# Shaping a nanobody against a bacterial (2Fe-2S)-binding protein

The surface this nanobody covers on its target, a bacterial (2Fe-2S)-binding protein, has two main parts. One is a loop rich in glycine and cysteine. The other is the end of a helix, where valine and methionine offer nonpolar side chains.

Target sequence: MFKVKFSNTGDTAEVEEGSEMIDATRDKGWPIAYGCEDGMCGTCIVKVNEGMENLPEMSEQESQTLEVMGMNDGQHRLACQCKVNGDVTIEGM

Starting nanobody: DVQLQESGGGLVQAGGSLRLSCAASGSIDSLFVLGWWRQAPGKEREFVARIMLYHNILLADSVKGRFTISIDSAENTLALQMNRLKPEDTAVYYCFATNSGLYWGQGTQVTVSS

Predicted complex (target, then binder):
């Protein structure tokens, strides 16, 4: 089990390896918006405060979406595109 | 598919103001992220501003305090209010929006003379 910490409130979710980050945030009711869940719309954006290395590498689509939003700075991910492979701390927008 | 149409560009003296509008086909309330990029001749495109969920606003550092982004649901438009314009703001300004796709306008020229 790995921990996903929501730094905005200090709440945590425990997830199995490879769980989708967006499912954890949705199940906990954290205020992370979600729309298309295919990496196109950009609404599920989070800042990764710790544990970026525990998330998969960005696909080209995720990278392009973040770029368009002005947020492709190495600190942000789309929650719908992240599988949790270790402990991670995220911040909602 | 959503079509976007910019308007409001033009020539203005340094220190002046312009208001750009971006009209959307279909309801603008169905779009998730909306914003503006710009490209000056011979330069790479540059992020200007975006708004999502009506409230989450990001402005590029170069325009903070001078530009304001907003959505007018009644007019079905995205707006960019540009104040205290500088010659370096000269560019073609493009609006964009997302839902399950990414849509761009055709661009509108803004020219700021010194």
């Amino acid at each position: 089990m790995f921990k996903v910490k929501f730094s905005n409130t200090g709440d945590t979710a425990e997830v199995e390896e490879g769980s989708e980050m967006i499912d954890a945030t949705r199940d906990k009711g954290w205020p992370i918006a979600y729309g298309c869940e295919d990496g196109m719309c950009g609404t599920c954006i989070v800042k990764v405060n710790e544990g970026m290395e525990n998330l998969p590498e960005m696909s080209e689509q995720e990278s392009q979406t973040l770029e368009v939003m002005g947020m492709n700075d190495g600190q942000h991910r789309l929650a719908c595109q992240c599988k949790v492979n270790g402990d991670v701390t995220i911040e909602g927008m | 598919d959503v079509q976007l149409q910019e308007s409001g560009g033009g020539l203005v003296q340094a220190g002046g103001s312009l208001r750009l509008s971006c009209a959307a086909s279909g309801s603008i309330d169905s779009l998730f992220v909306l914003g503006w990029w710009r490209q000056a001749p011979g330069k790479e495109r540059e992020f200007v501003a975006r708004i999502m969920l009506y409230h989450n606003i990001l402005l590029a550092d170069s325009v903070k305090g001078r530009f304001t982004i907003s959505i007018d649901s009644a007019e079905n438009t995205l707006a960019l209010q540009m104040n205290r314009l500088k010659p370096e703001d000269t560019a073609v300004y493009y609006c964009f929006a997302t839902n399950s796709g990414l849509y761009w306008g055709q661009g509108t020229q803004v020219t700021v003379s010194s």

Residues are numbered sequentially along each chain, not by an antibody scheme. All structures and binding changes here come from computational prediction, not measurement. Each mutant is compared with the parent sequence, meaning the best design up to that point.

## CDR contacts around the cysteine loop

What does Gly101Arg, in CDR3, do to binding?

Result: Predicted binding is essentially unchanged, and the parent sequence stays. Glycine only grazes target Met40, and the much longer arginine does no more.

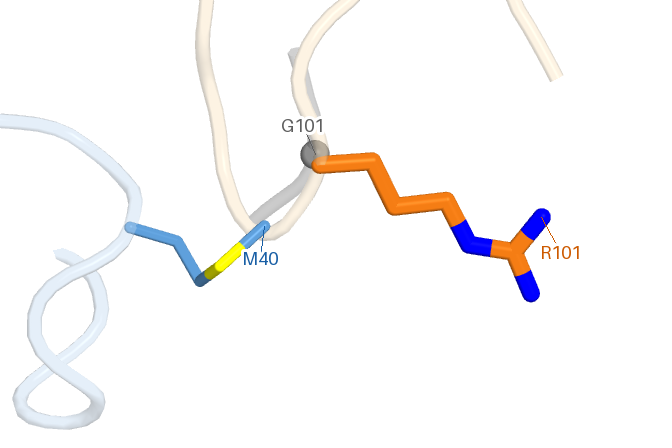
Gly101Arg near target Met40, with the old side chain in gray, the new one in orange and target residues in blue. These views use one predicted model apiece and draw its polar contacts as dashes; the text follows the consensus of the predictions, so the two can differ.

How does Phe32Asp/Leu53Phe/Tyr54His, spanning CDR1 and CDR2, fare?

Result: This mutant is a far poorer predicted binder and is dropped. In the parent, binder Phe32 lies against target Gly35, Cys41 and Thr43, binder Leu53 meets target Ala33, and binder Tyr54 has no consistent partner. The mutant cannot be placed reliably, so its contacts are unknown. Putting a charge where a ring was packed may be costly, but the three mutations cannot be separated.

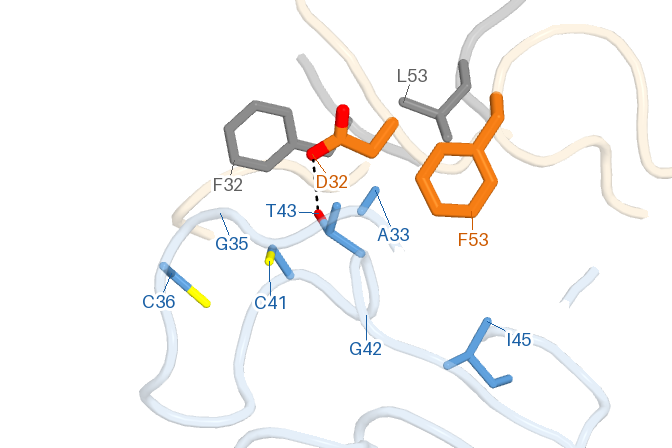
Phe32Asp and Leu53Phe, with target residues including Ala33, Gly35, Cys41 and Thr43.

## CDR2 and the target's methionines

What happens with Asn56Phe in CDR2?

Result: Predicted binding is stronger, and Asn56Phe joins the parent sequence. Asparagine only brushes target Met93, whereas phenylalanine rests against it, as binder Met52 now does too. Aromatic rings pair well with methionine's flexible, sulfur-bearing side chain. That probably outweighs the loss of contact between binder Val33 and target Gly42, and between binder Leu53 and target Ala33.

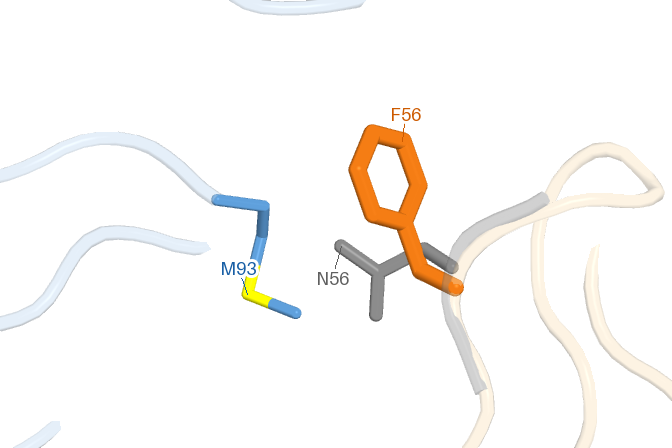
Asn56Phe beside target Met93.

What about Arg50Thr, also in CDR2?

Result: The mutant is a better predicted binder, so Arg50Thr is carried forward too. Both residues press against target Met69 and hydrogen-bond to its backbone. Binder Val33 regains target Gly42, while binder Met52 leaves target Ile45 and Met93. Threonine may do the same job without the cost of confining a long, charged side chain.

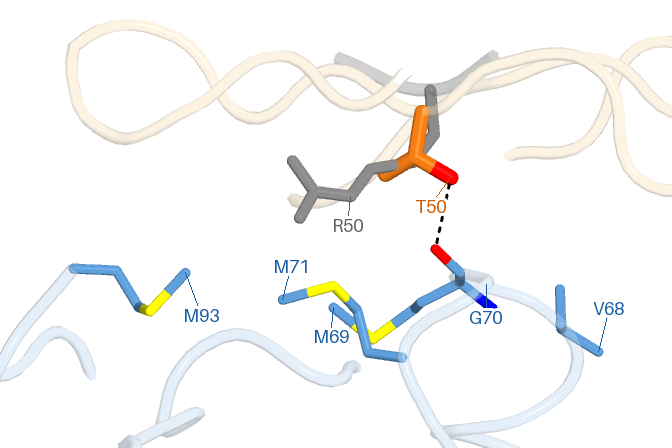
Arg50Thr with target Val68, Met69, Gly70, Met71 and Met93.

## CDR1 and CDR3, from rim to center

Does Ser100Phe, in CDR3, change anything?

Result: Predicted binding stays about level, and the parent keeps serine. Light contact with target Cys36 and Met40 gives way to a ring resting on Cys36, so an added contact need not bring a gain.

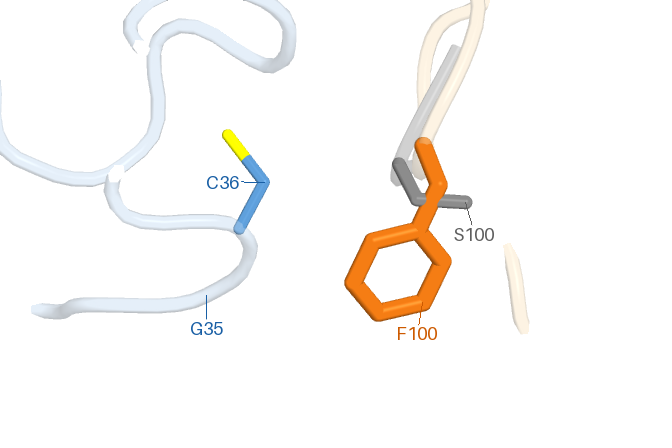
Ser100Phe beside target Gly35 and Cys36.

What follows from Asp29His in CDR1?

Result: The mutant is a comparable predicted binder and is not adopted. Neither residue holds a contact with the target, which probably explains why removing the negative charge matters little.

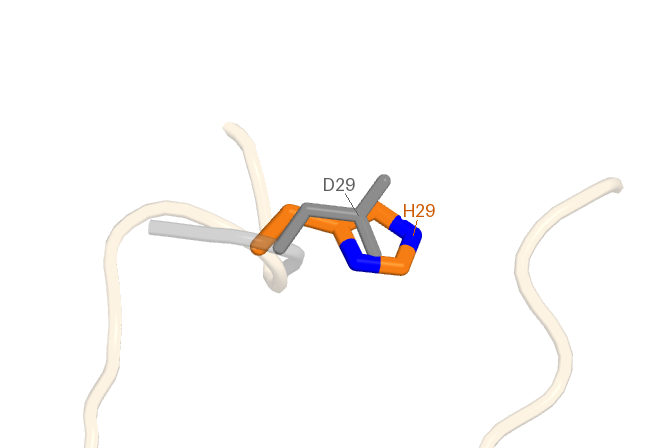
Asp29His, with no target residue near enough to draw.

How does the interface respond to Val33Ile in CDR1?

Result: Predicted binding is much weaker, so valine stays. Valine fits against target Gly42 and Met69. Isoleucine keeps Met69 but meets target Cys41 instead of Gly42, and the nanobody shifts. Binder Phe32 loses target Thr43, binder Trp37 loses target Glu67, and binder Thr50 loses its hydrogen bond. New contacts, such as binder Leu102 with target Gln64, do not compensate. The site seems too tight for one more carbon.

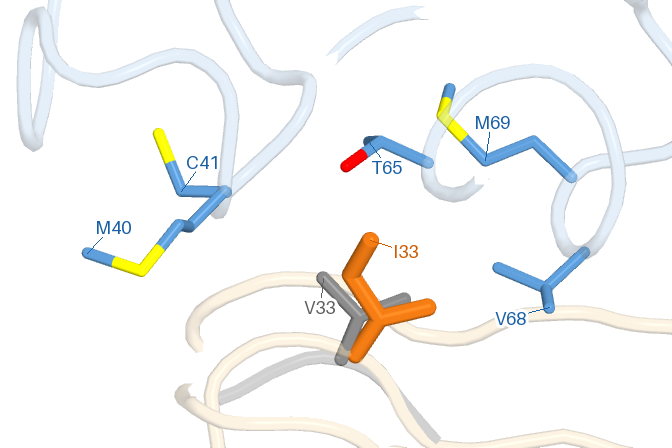
Val33Ile, with the old binder laid onto the new pose, near target Met40, Cys41, Thr65, Val68 and Met69.

What does Ser100Gly do in CDR3?

Result: It gives a poorer predicted binder and is set aside. Serine skims target Cys36 and Met40, glycine skims target Met40 and Cys41, and binder His55 gains target Ala33. These contacts do not explain the decline, though glycine may loosen the loop.

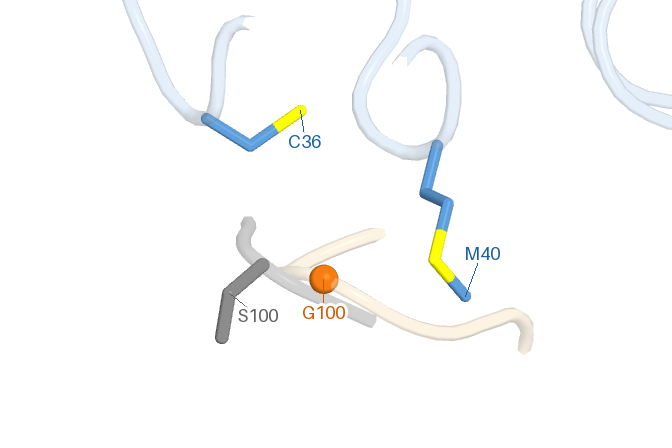
Ser100Gly near target Cys36 and Met40.

How does Thr98Val, in the same loop, compare?

Result: Predicted binding is weaker, and threonine remains. Valine has nearly the same shape and still sits against target Cys41, but has no hydroxyl to hydrogen-bond to that residue's backbone. The missing bond is the likely cost, even though binder Phe56 gains contact with target Met71.

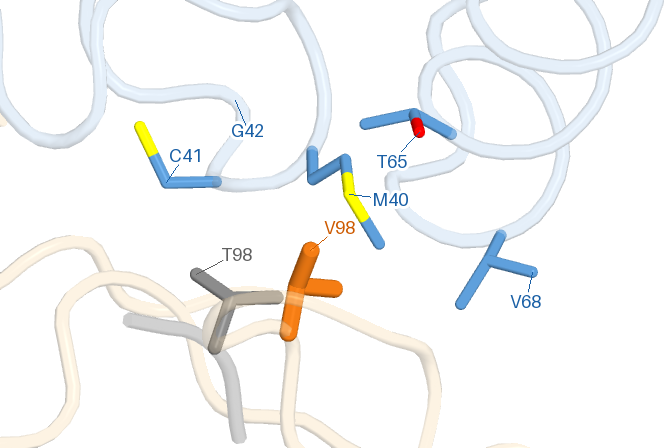
Thr98Val with target Met40, Cys41, Gly42, Thr65 and Val68.

## The helix face and the interface rim

What is the effect of Phe96Ile, at the base of CDR3?

Result: This is a much poorer predicted binder, and the parent is retained. Isoleucine still touches target Val68, as phenylalanine does, but the nanobody moves. Binder Phe32 slides from target Cys41 and Thr43 toward Met40, and binder Val33 trades target Gly42 for Cys41 and Val68. The broad ring at position 96 may help set the nanobody's orientation.

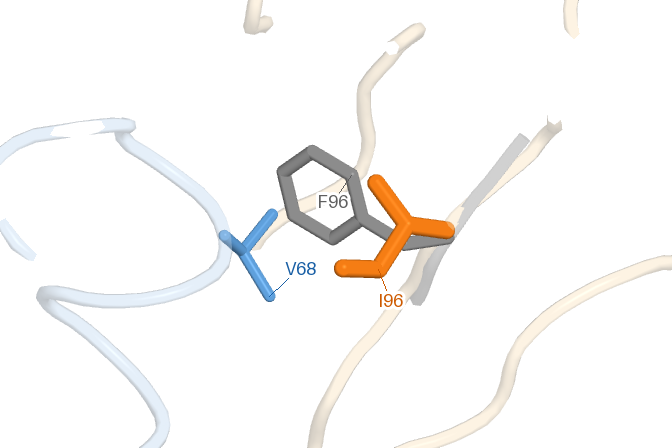
Phe96Ile at target Val68, with the old binder laid onto the new pose.

What comes of Asn99Leu/Ser100Phe/Leu102Val, all in CDR3?

Result: Predicted binding is stronger, and all three mutations enter the parent sequence. Binder Leu99 keeps asparagine's faint contact with target Met40 and Cys41, though not with Cys36, which binder Phe100 now covers. Binder Val102 meets target Val68 as leucine did, and binder Phe56 adds target Met71. Since Ser100Phe alone made little difference, the gain presumably needs at least one of its companions.

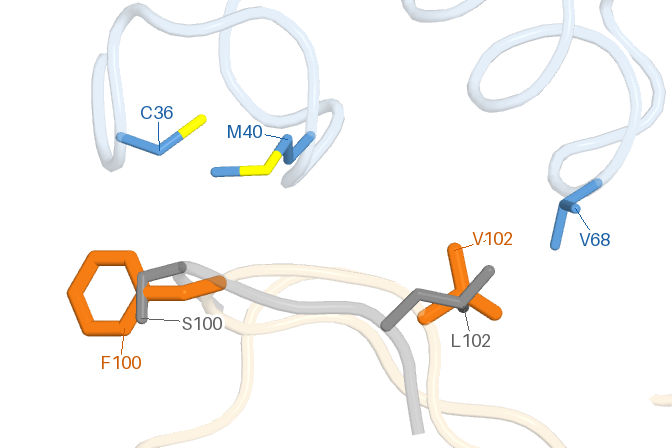
Leu102Val and Ser100Phe with target Cys36, Met40 and Val68.

How does Asp29His, in CDR1, behave in this parent sequence?

Result: Predicted binding again holds steady, and aspartate stays. Position 29 still has no lasting contact with the target, whichever side chain it carries.

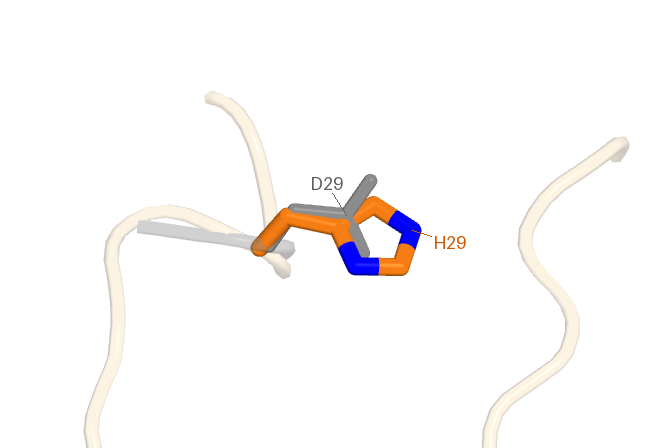
Asp29His, with no target residue within drawing range.

## The target loops flanking the helix

What does Phe32Glu/Leu58Gly/Phe96Tyr, with one mutation in each CDR, produce?

Result: Predicted binding is far weaker, and the mutant is discarded. Binder Glu32 keeps target Cys41 and hydrogen-bonds to Thr43, but lacks the ring's packing against target Gly35 and Thr43. Binder Leu58 covers target Gly70 and Met71, whereas glycine hardly reaches Met71. Binder Tyr96 stays on target Val68 and adds a bond to its backbone, while binder Thr50 loses its own to target Met69. Lost nonpolar packing plausibly outweighs the new hydrogen bonds, though no single mutation can be blamed.

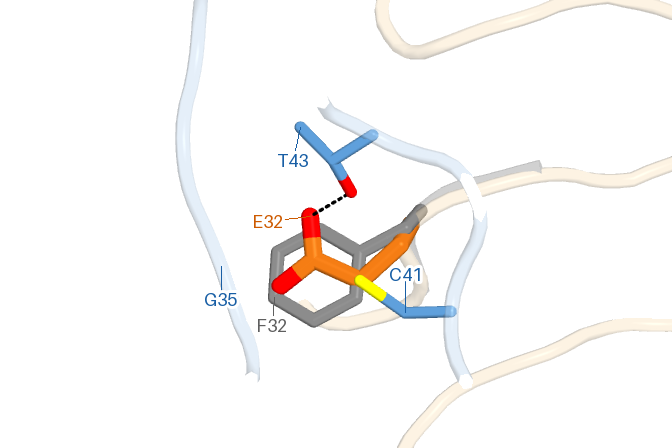
Phe32Glu beside target Gly35, Cys41 and Thr43.

Where does Thr98Ser, in CDR3, leave the design?

Result: The mutant is a far poorer predicted binder, so threonine is kept. Serine retains both the contact and the hydrogen bond with target Cys41 and adds a bond to the backbone of target Met40. The backbones of binder Leu99 and target Cys41 also pair up. However, binder Phe32 loses target Gly35 and Cys41. Threonine's methyl group, which valine preserves and serine lacks, may support the packing of that ring.

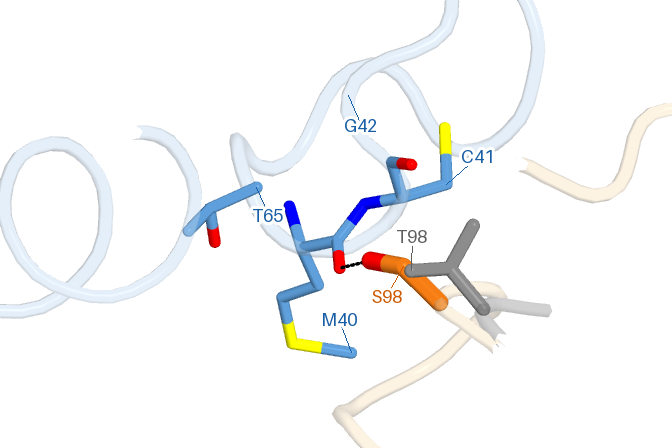
Thr98Ser with target Met40, Cys41, Gly42 and Thr65.

How does Thr50Val/Leu58Ser/Val102Ser, across CDR2 and CDR3, turn out?

Result: Predicted binding is much weaker, and the parent stands. No reliable arrangement emerges for this complex, so only the old contacts offer clues. Valine lacks the hydroxyl that binder Thr50 offers the backbone of target Met69. Small, polar serines replace binder Leu58, on target Gly70 and Met71, and binder Val102, on target Val68. Any of these changes could contribute.

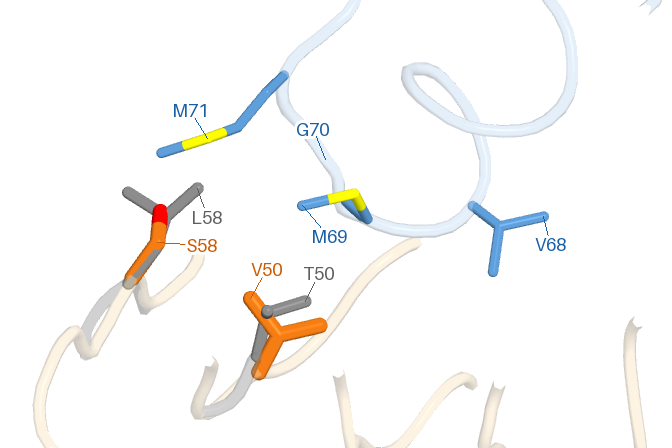
Thr50Val and Leu58Ser, with the mutant laid onto the parent's pose, near target Val68, Met69, Gly70 and Met71.

What does Phe32Tyr do in CDR1?

Result: Predicted binding is about the same, and phenylalanine stays. Tyrosine lies against the same target residues, Gly35, Cys41 and Thr43, suggesting that the ring does the work and the hydroxyl is simply tolerated.

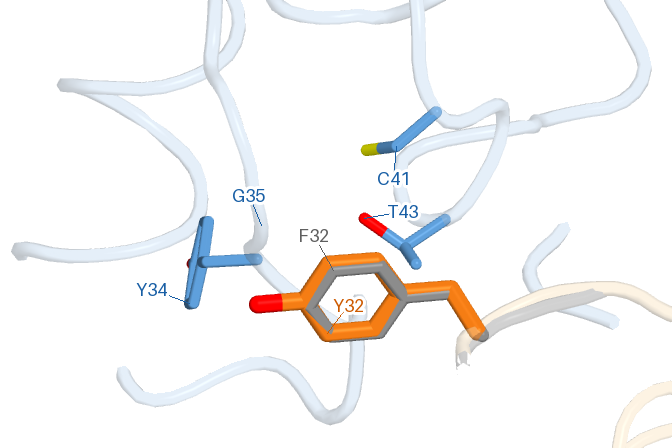
Phe32Tyr with target Tyr34, Gly35, Cys41 and Thr43.

## The whole interface

The best design carries Arg50Thr/Asn56Phe/Asn99Leu/Ser100Phe/Leu102Val. It is a far better predicted binder than the starting nanobody, and its interface is modelled with moderate confidence.

Final nanobody: DVQLQESGGGLVQAGGSLRLSCAASGSIDSLFVLGWWRQAPGKEREFVATIMLYHFILLADSVKGRFTISIDSAENTLALQMNRLKPEDTAVYYCFATLFGVYWGQGTQVTVSS

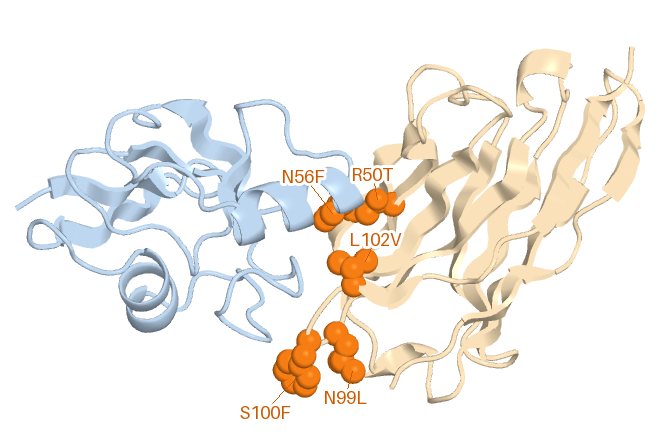
The final complex, with the target in pale blue, the binder in pale orange and side chains that differ from the start as orange spheres.

At the target's cysteine loop, the predictions favor a close fit: an aromatic ring at binder position 32, valine at 33, and threonine at 98, where both hydroxyl and methyl appear useful. Around target Val68 they favor binder Phe96, alongside the framework residues Trp37 and Trp104, which were not varied. Binder Leu99, Phe100 and Val102 are supported only as a set.

Toward the target's Met69, Met71 and Met93, the predictions favor a compact hydrogen-bonding threonine at binder position 50 and phenylalanine at 56, with binder Phe47 and Leu58 supplying further nonpolar contact.

They argue against binder isoleucine at 33 or 96, serine or valine at 98, and glycine at 100. Less certainly, because the evidence comes from combined mutations, they disfavor an acidic residue at 32 and small or polar replacements at 58. Overall, they favor preserving snug nonpolar packing over adding hydrogen bonds at its expense.